Interviewer: The target is a PH domain-containing protein from Microbacteriaceae, possibly just one domain of it: MKNTDEINEWLSELKSERKSLVTKQMVLGNTGAMGALTWVLDTKADDEAVRLKINELEVKRNESMADEMAGVGYGAMIEALKWVLRPQ

The starting binder is a nanobody, numbered sequentially along its chain: EVQLVESGGGLVQAGDSLRLSCTASGRLDDYQASAWFRQAPGKEREFVSVIYWSVGSTDYADSVRGRFSISADSAKNTVYLQMNSLKPEDTAVYYCAVTSAYYISPRRLREFVHHWGQGTQVTVSS

Where do they meet?

Designer: On a mostly helical surface, where the target's W10, M26, V72 and W83 lie among the acidic E9, E13, E17 and E79. The nanobody reaches it with its CDR3 and CDR2 loops. All structures here are models, and the binding effects estimated from them await experimental testing.

Interviewer: Each mutant is compared with the parent sequence, meaning the best so far. What about S54→Y/S105→R/R107→F/R108→V?

Designer: In CDR2, S54 grazes target E68. In CDR3, S105 hydrogen-bonds to target E17, R107 rests against E13, and R108 forms salt bridges with E9 and E13 while lying on W10. Computed binding drops sharply, with no reliable pose. Removing arginines from beside an acidic patch is a plausible cause.

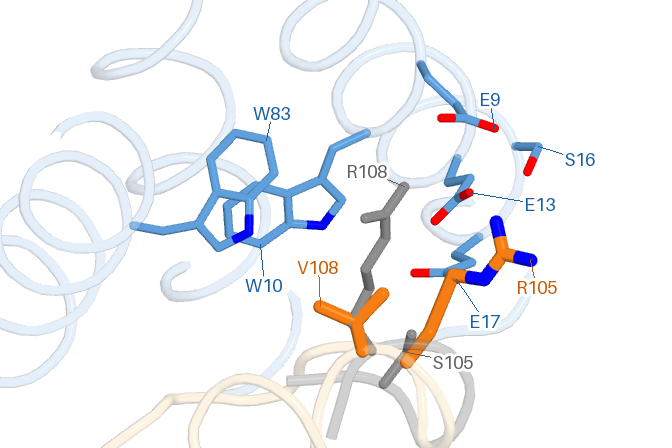
S105→R and R108→V overlaid on the parent's pose near target E9, W10, E13 and E17, with old side chains gray, new ones orange and target residues blue. Here and below, any dashes link polar atoms that lie close in one sampled model; the text follows the consensus of the predictions, so the two can differ.

Interviewer: And Y102→F/Y103→L/S105→P/E111→D, all in CDR3?

Designer: Y102 covers target V72, G75 and A76, and Y103 meets Q25, M26 and V72. S105 bonds to target E17, and E111 to W83 and, through a backbone hydrogen bond, R86. This is predicted to diminish binding greatly, leaving the placement uncertain. Proline cannot donate serine's hydrogen bond and aspartate is shorter than glutamate, but neither is tested alone.

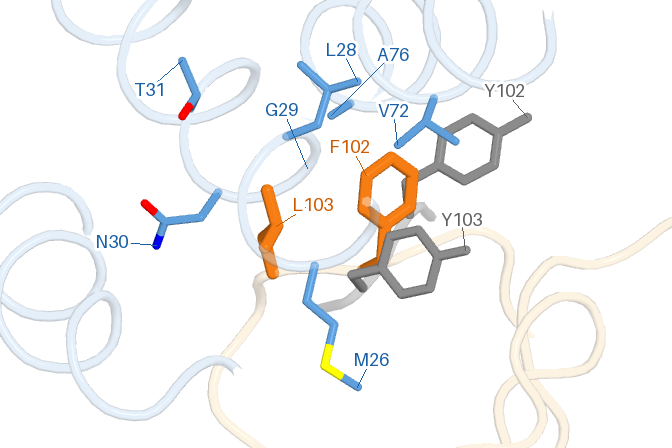
Y102→F and Y103→L overlaid on the parent's pose near target M26, G29, V72 and A76.

Interviewer: How does Y102→N/Y103→L/S105→N/H114→E fare?

Designer: It replaces the same tyrosines and serine, plus H114, which brushes target E79. Computed binding goes down, and no clear pose emerges. Losing both rings may leave target M26 and V72 poorly covered.

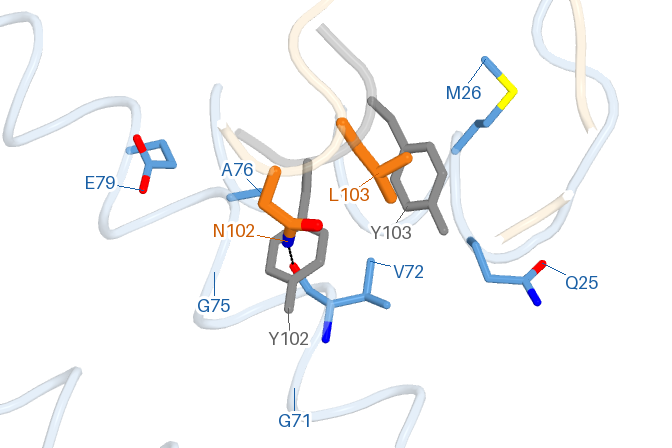
Y102→N and Y103→L with target Q25, M26, V72 and A76.

Interviewer: What happens with S100→F/A101→G/Y103→L/R107→K?

Designer: S100 skims target E79 and A101 rests on it, while Y103 lies against M26 and its neighbors, and R107 against E13. The mutant is predicted to diminish binding, and its position is unresolved. Y103→L recurs, but always in company, so it is only a suspect.

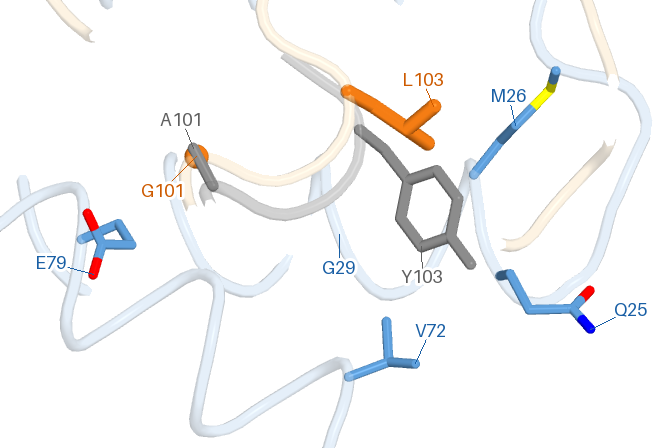
Y103→L and A101→G with target Q25, M26, V72 and E79.

Interviewer: Take R108→D alone.

Designer: The arginine pairs with target E9 and E13 and lies against W10. Computed binding falls steeply, without a dependable pose. Aspartate would bring a negative charge toward those glutamates, and it is probably too short to cover the tryptophan.

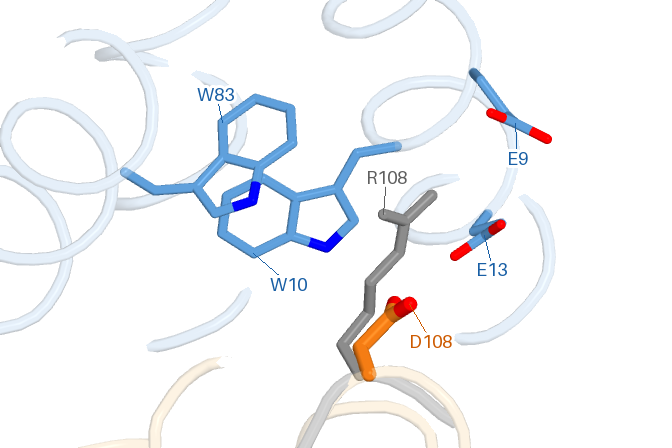
R108→D overlaid on the parent's pose near target E9, W10 and E13.

Interviewer: What about Y52→I, in CDR2?

Designer: Y52 leans on target M26. The change is predicted to diminish binding, and the complex is poorly defined. Isoleucine suits methionine chemically, but this shorter, branched side chain may not reach it.

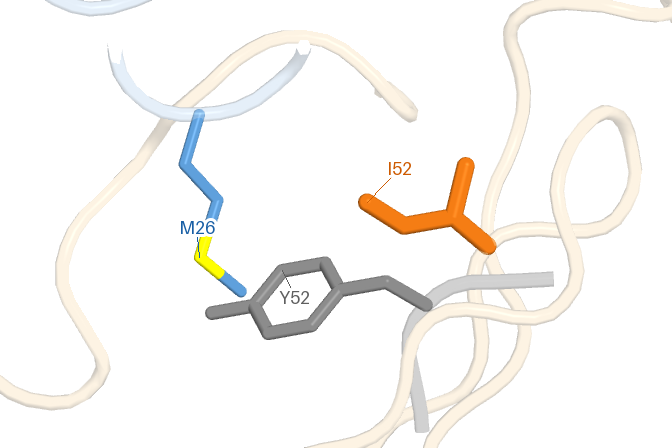
Y52→I beside target M26.

Interviewer: And R108→S?

Designer: A small, neutral residue replaces the arginine that spans target E9, W10 and E13. Computed binding goes far down, again without a convincing pose. Serine brings no repelling charge, so losing the arginine's own contacts seems to be enough.

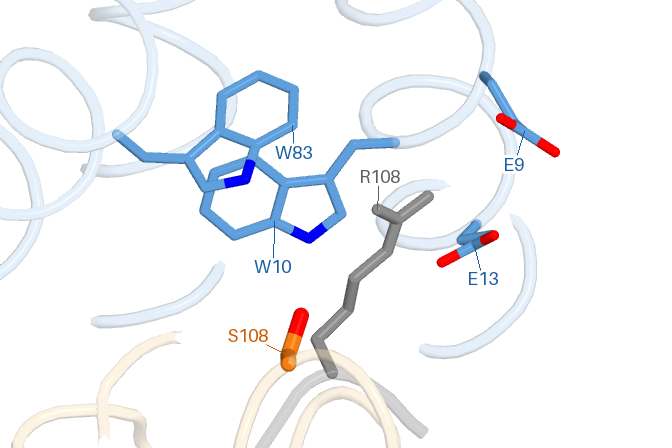
R108→S overlaid on the parent's pose near target E9, W10 and E13.

Interviewer: How about R108→V by itself?

Designer: This puts a hydrophobic residue where arginine meets target W10 and the glutamates. It is predicted to diminish binding severely, and the pose is uncertain. Acidic, polar and hydrophobic replacements all fare poorly, suggesting that the position needs arginine's length and positive charge.

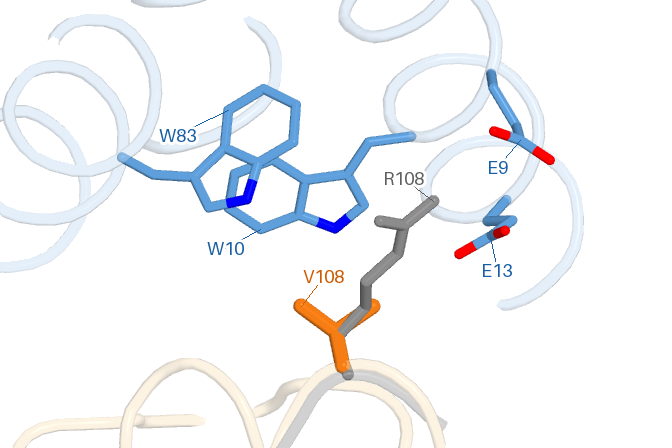
R108→V overlaid on the parent's pose near target W10, E13 and W83.

Interviewer: What does I104→L do?

Designer: I104, in CDR3, sits against target W10. Computed binding goes up, and this mutant becomes the parent sequence. Leucine only grazes W10, while Y102 takes over the contact with target E79 from A101. Those contacts don't readily explain the gain. Moving the branch point away from the backbone may let the loop settle differently.

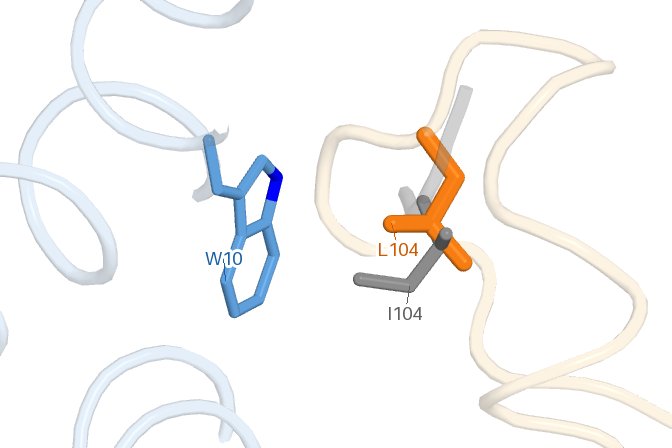
I104→L beside target W10.

Interviewer: On that parent, what about Y31→G/Y103→T/R107→K/R108→V?

Designer: Y31, in CDR1, touches target V72, and Y103 now lies against W10, A33 and A76. Both arginines form salt bridges with target E13, and R108 still covers W10. Computed binding plunges, with no trustworthy placement. R108→V was damaging alone in the starting design and could account for this.

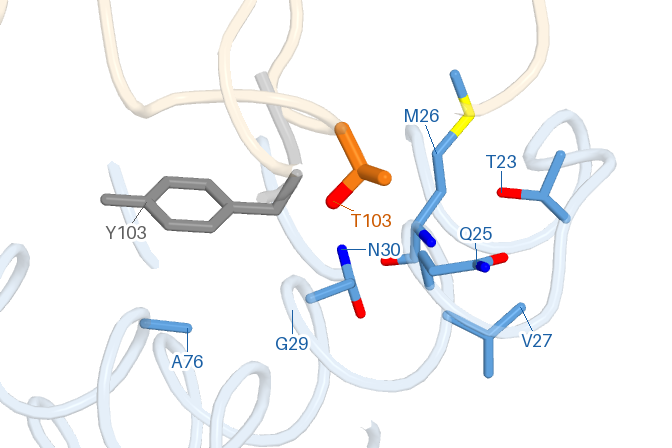
Y103→T overlaid on the parent's pose near target Q25, M26, G29 and A76.

Interviewer: And Y102→M/R107→K/F112→L/H114→N?

Designer: Y102 spans target V72, G75, A76 and E79. R107 pairs with target E13, F112 nestles against W10 and W83, and H114 skims E79. The set is predicted to diminish binding heavily, leaving no settled pose. Methionine and leucine are hydrophobic, but may fit less well than flat rings.

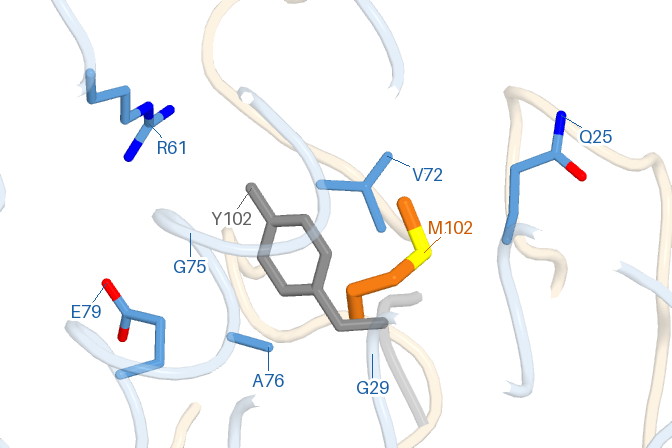
Y102→M with target V72, G75, A76 and E79.

Interviewer: How does Y103→H/S105→Y/R108→K/F112→L come out?

Designer: Y103, R108 and F112 all touch target W10, R108 also pairs with E13, and S105 bonds to E17. Computed binding is much lower, and the arrangement is unclear. Lysine keeps the charge, but disturbing so much around target W10 at once may be costly.

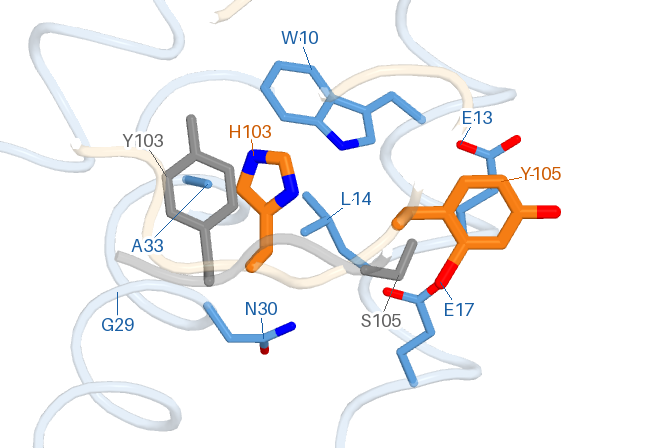
Y103→H and S105→Y with target W10, E13, E17 and A33.

Interviewer: What of Y31→W/S100→T/Y102→Q/R108→K?

Designer: Y31 and Y102 share target V72, S100 brushes E79, and R108 holds W10 and E13. This is predicted to diminish binding greatly, with no reliable docking. Glutamine may suit the nonpolar patch poorly, or lysine may miss arginine's flat guanidinium group; the mutant cannot separate these explanations.

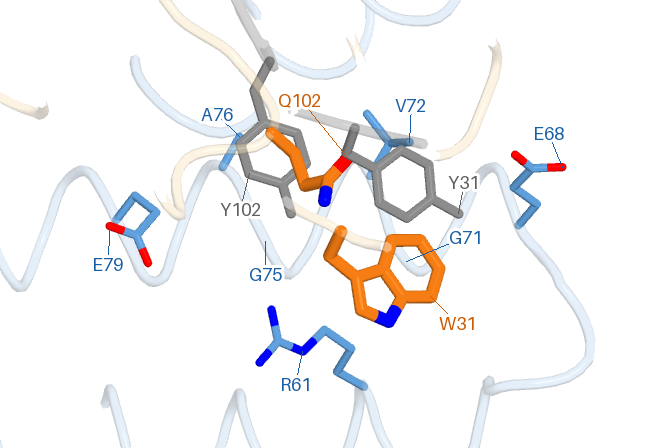
Y102→Q and Y31→W with target E68, V72, A76 and E79.

Interviewer: And D30→F/Y102→H/Y103→F/R108→T?

Designer: D30, in CDR1, has no lasting contact. The tyrosines cover the target surface around A76, and R108 meets W10 and E13. Computed binding goes down sharply, and the pose is undetermined. Threonine is short and uncharged, like serine and valine, making position 108 a likely contributor.

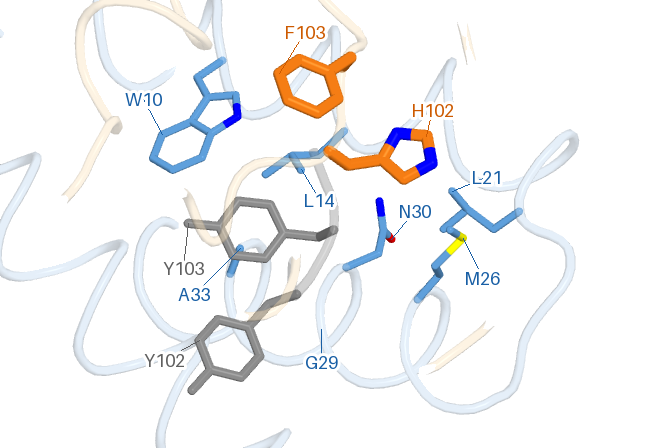
Y102→H and Y103→F overlaid on the parent's pose near target W10, M26, G29 and A33.

Interviewer: What happens with Y52→W/S57→Y/S100→N/Y103→N?

Designer: In this parent, Y52 has no consistent contact. S57 grazes target M26, S100 grazes E79, and Y103 lies on W10, A33 and A76. A large loss of binding is predicted, without a clear pose. Asparagine at 103 would cover little of that nonpolar surface, though added bulk in CDR2 could also interfere.

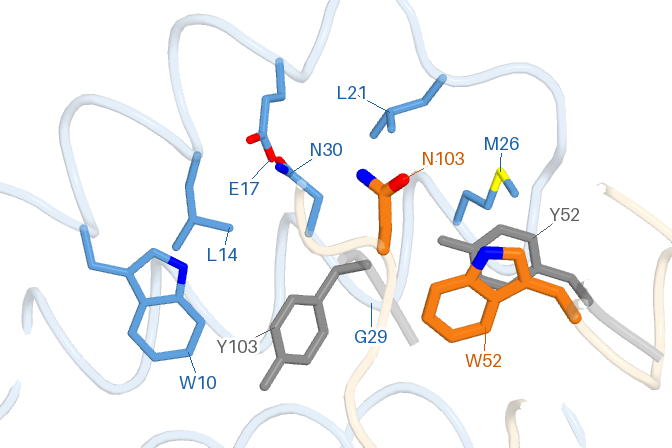
Y103→N and Y52→W with target W10, L14, M26 and G29.

Interviewer: What about Y52→R/W53→S/Y102→F/Y103→W?

Designer: Neither Y52 nor W53 holds a steady contact. Y102 covers target V72, G75, A76 and E79, and Y103 covers W10, A33 and A76. This is predicted to boost binding greatly, and it becomes the parent sequence. W103 keeps the tyrosine's partners and adds target M26 and G29. F102 now meets target Q25, M26 and V72, R52 reaches M26, and S53 stays clear. The larger indole ring plausibly fills space beside the target's small glycine and alanines, but the credit belongs to the set.

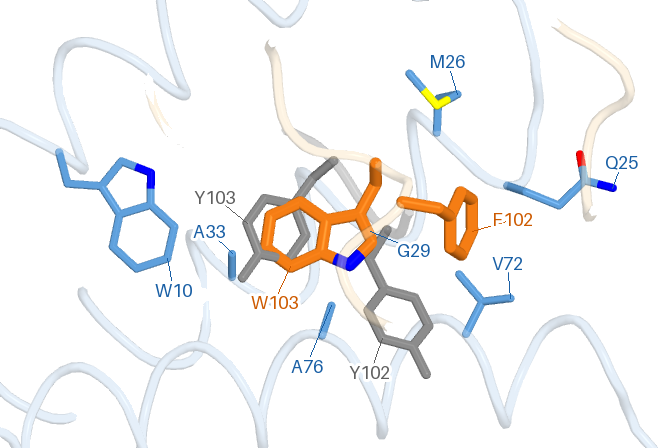
Y103→W and Y102→F with target W10, Q25, M26, G29, A33, V72 and A76.

Interviewer: From there, what does W103→F do?

Designer: The tryptophan stretches across target W10, M26, G29, A33 and A76. Computed binding goes down steeply. Phenylalanine retains only W10, while the binder's R52 loses target M26 and V55 loses T23. A smaller ring apparently cannot bridge the site, and the CDR2 contacts seem to depend on that fit.

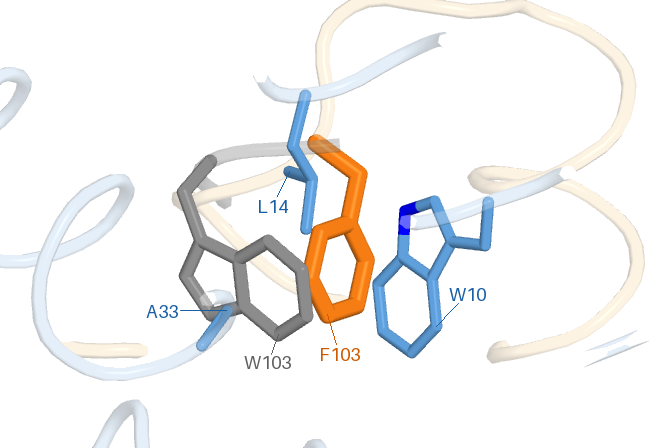
W103→F with target W10, L14 and A33, the old binder overlaid on the new pose.

Interviewer: And R52→I/V55→Y/S105→M/H114→K?

Designer: R52 rests on target M26, and V55 on T23 and Q25. S105 and H114 hydrogen-bond to target E17 and E79, respectively. The mutant is predicted to diminish binding greatly, and the pose shifts. I52, Y55 and S57 end up by target E68, with Y31 on R61 and S100 on E79. M105 touches target E17 without a hydrogen bond, K114 has no stable partner, and F102 leaves M26. The new contacts apparently cannot replace the lost packing and hydrogen bonds.

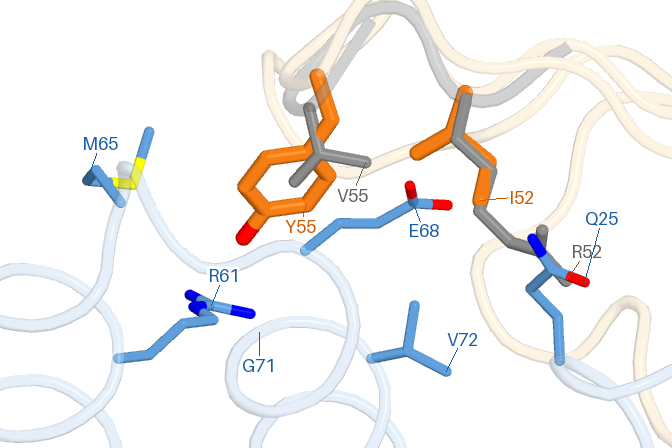
V55→Y and R52→I with target Q25, R61, E68 and V72, the old binder overlaid on the new pose.

Interviewer: Which design comes out best overall?

Designer: The one carrying Y52→R/W53→S/Y102→F/Y103→W/I104→L. Its computed binding is far above the start, though its modeled interface is only moderately certain: EVQLVESGGGLVQAGDSLRLSCTASGRLDDYQASAWFRQAPGKEREFVSVIRSSVGSTDYADSVRGRFSISADSAKNTVYLQMNSLKPEDTAVYYCAVTSAFWLSPRRLREFVHHWGQGTQVTVSS

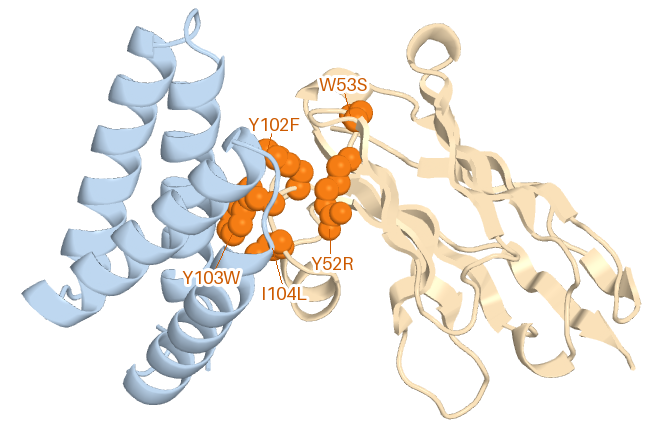
The whole final complex, with the target pale blue, the binder pale orange and side chains that differ from the start as orange spheres.

Interviewer: So what does this target want from a binder?

Designer: The predictions favor a CDR3 that combines broad nonpolar packing with polar contacts to the glutamates. The clearest preferences are tryptophan at 103, reaching from target W10 to M26, and arginine at 108, lying on W10 and pairing with E13. Leucine is favored over isoleucine at 104, for less obvious reasons.

Other preferences rest on modeled contacts and combined changes. They point to aromatic rings at 102, against target M26 and V72, and at 112, against W10 and W83. They also support keeping R107 by target E13, and the hydrogen bonds from S105 to target E17, E111 to W83 and R86, and H114 to E79. In CDR2, a long side chain at 52 reaches target M26, while V55 fits against T23 and Q25.

The predictions argue against a smaller ring at 103, short or acidic residues at 108, isoleucine at 52, and giving up several polar contacts at once.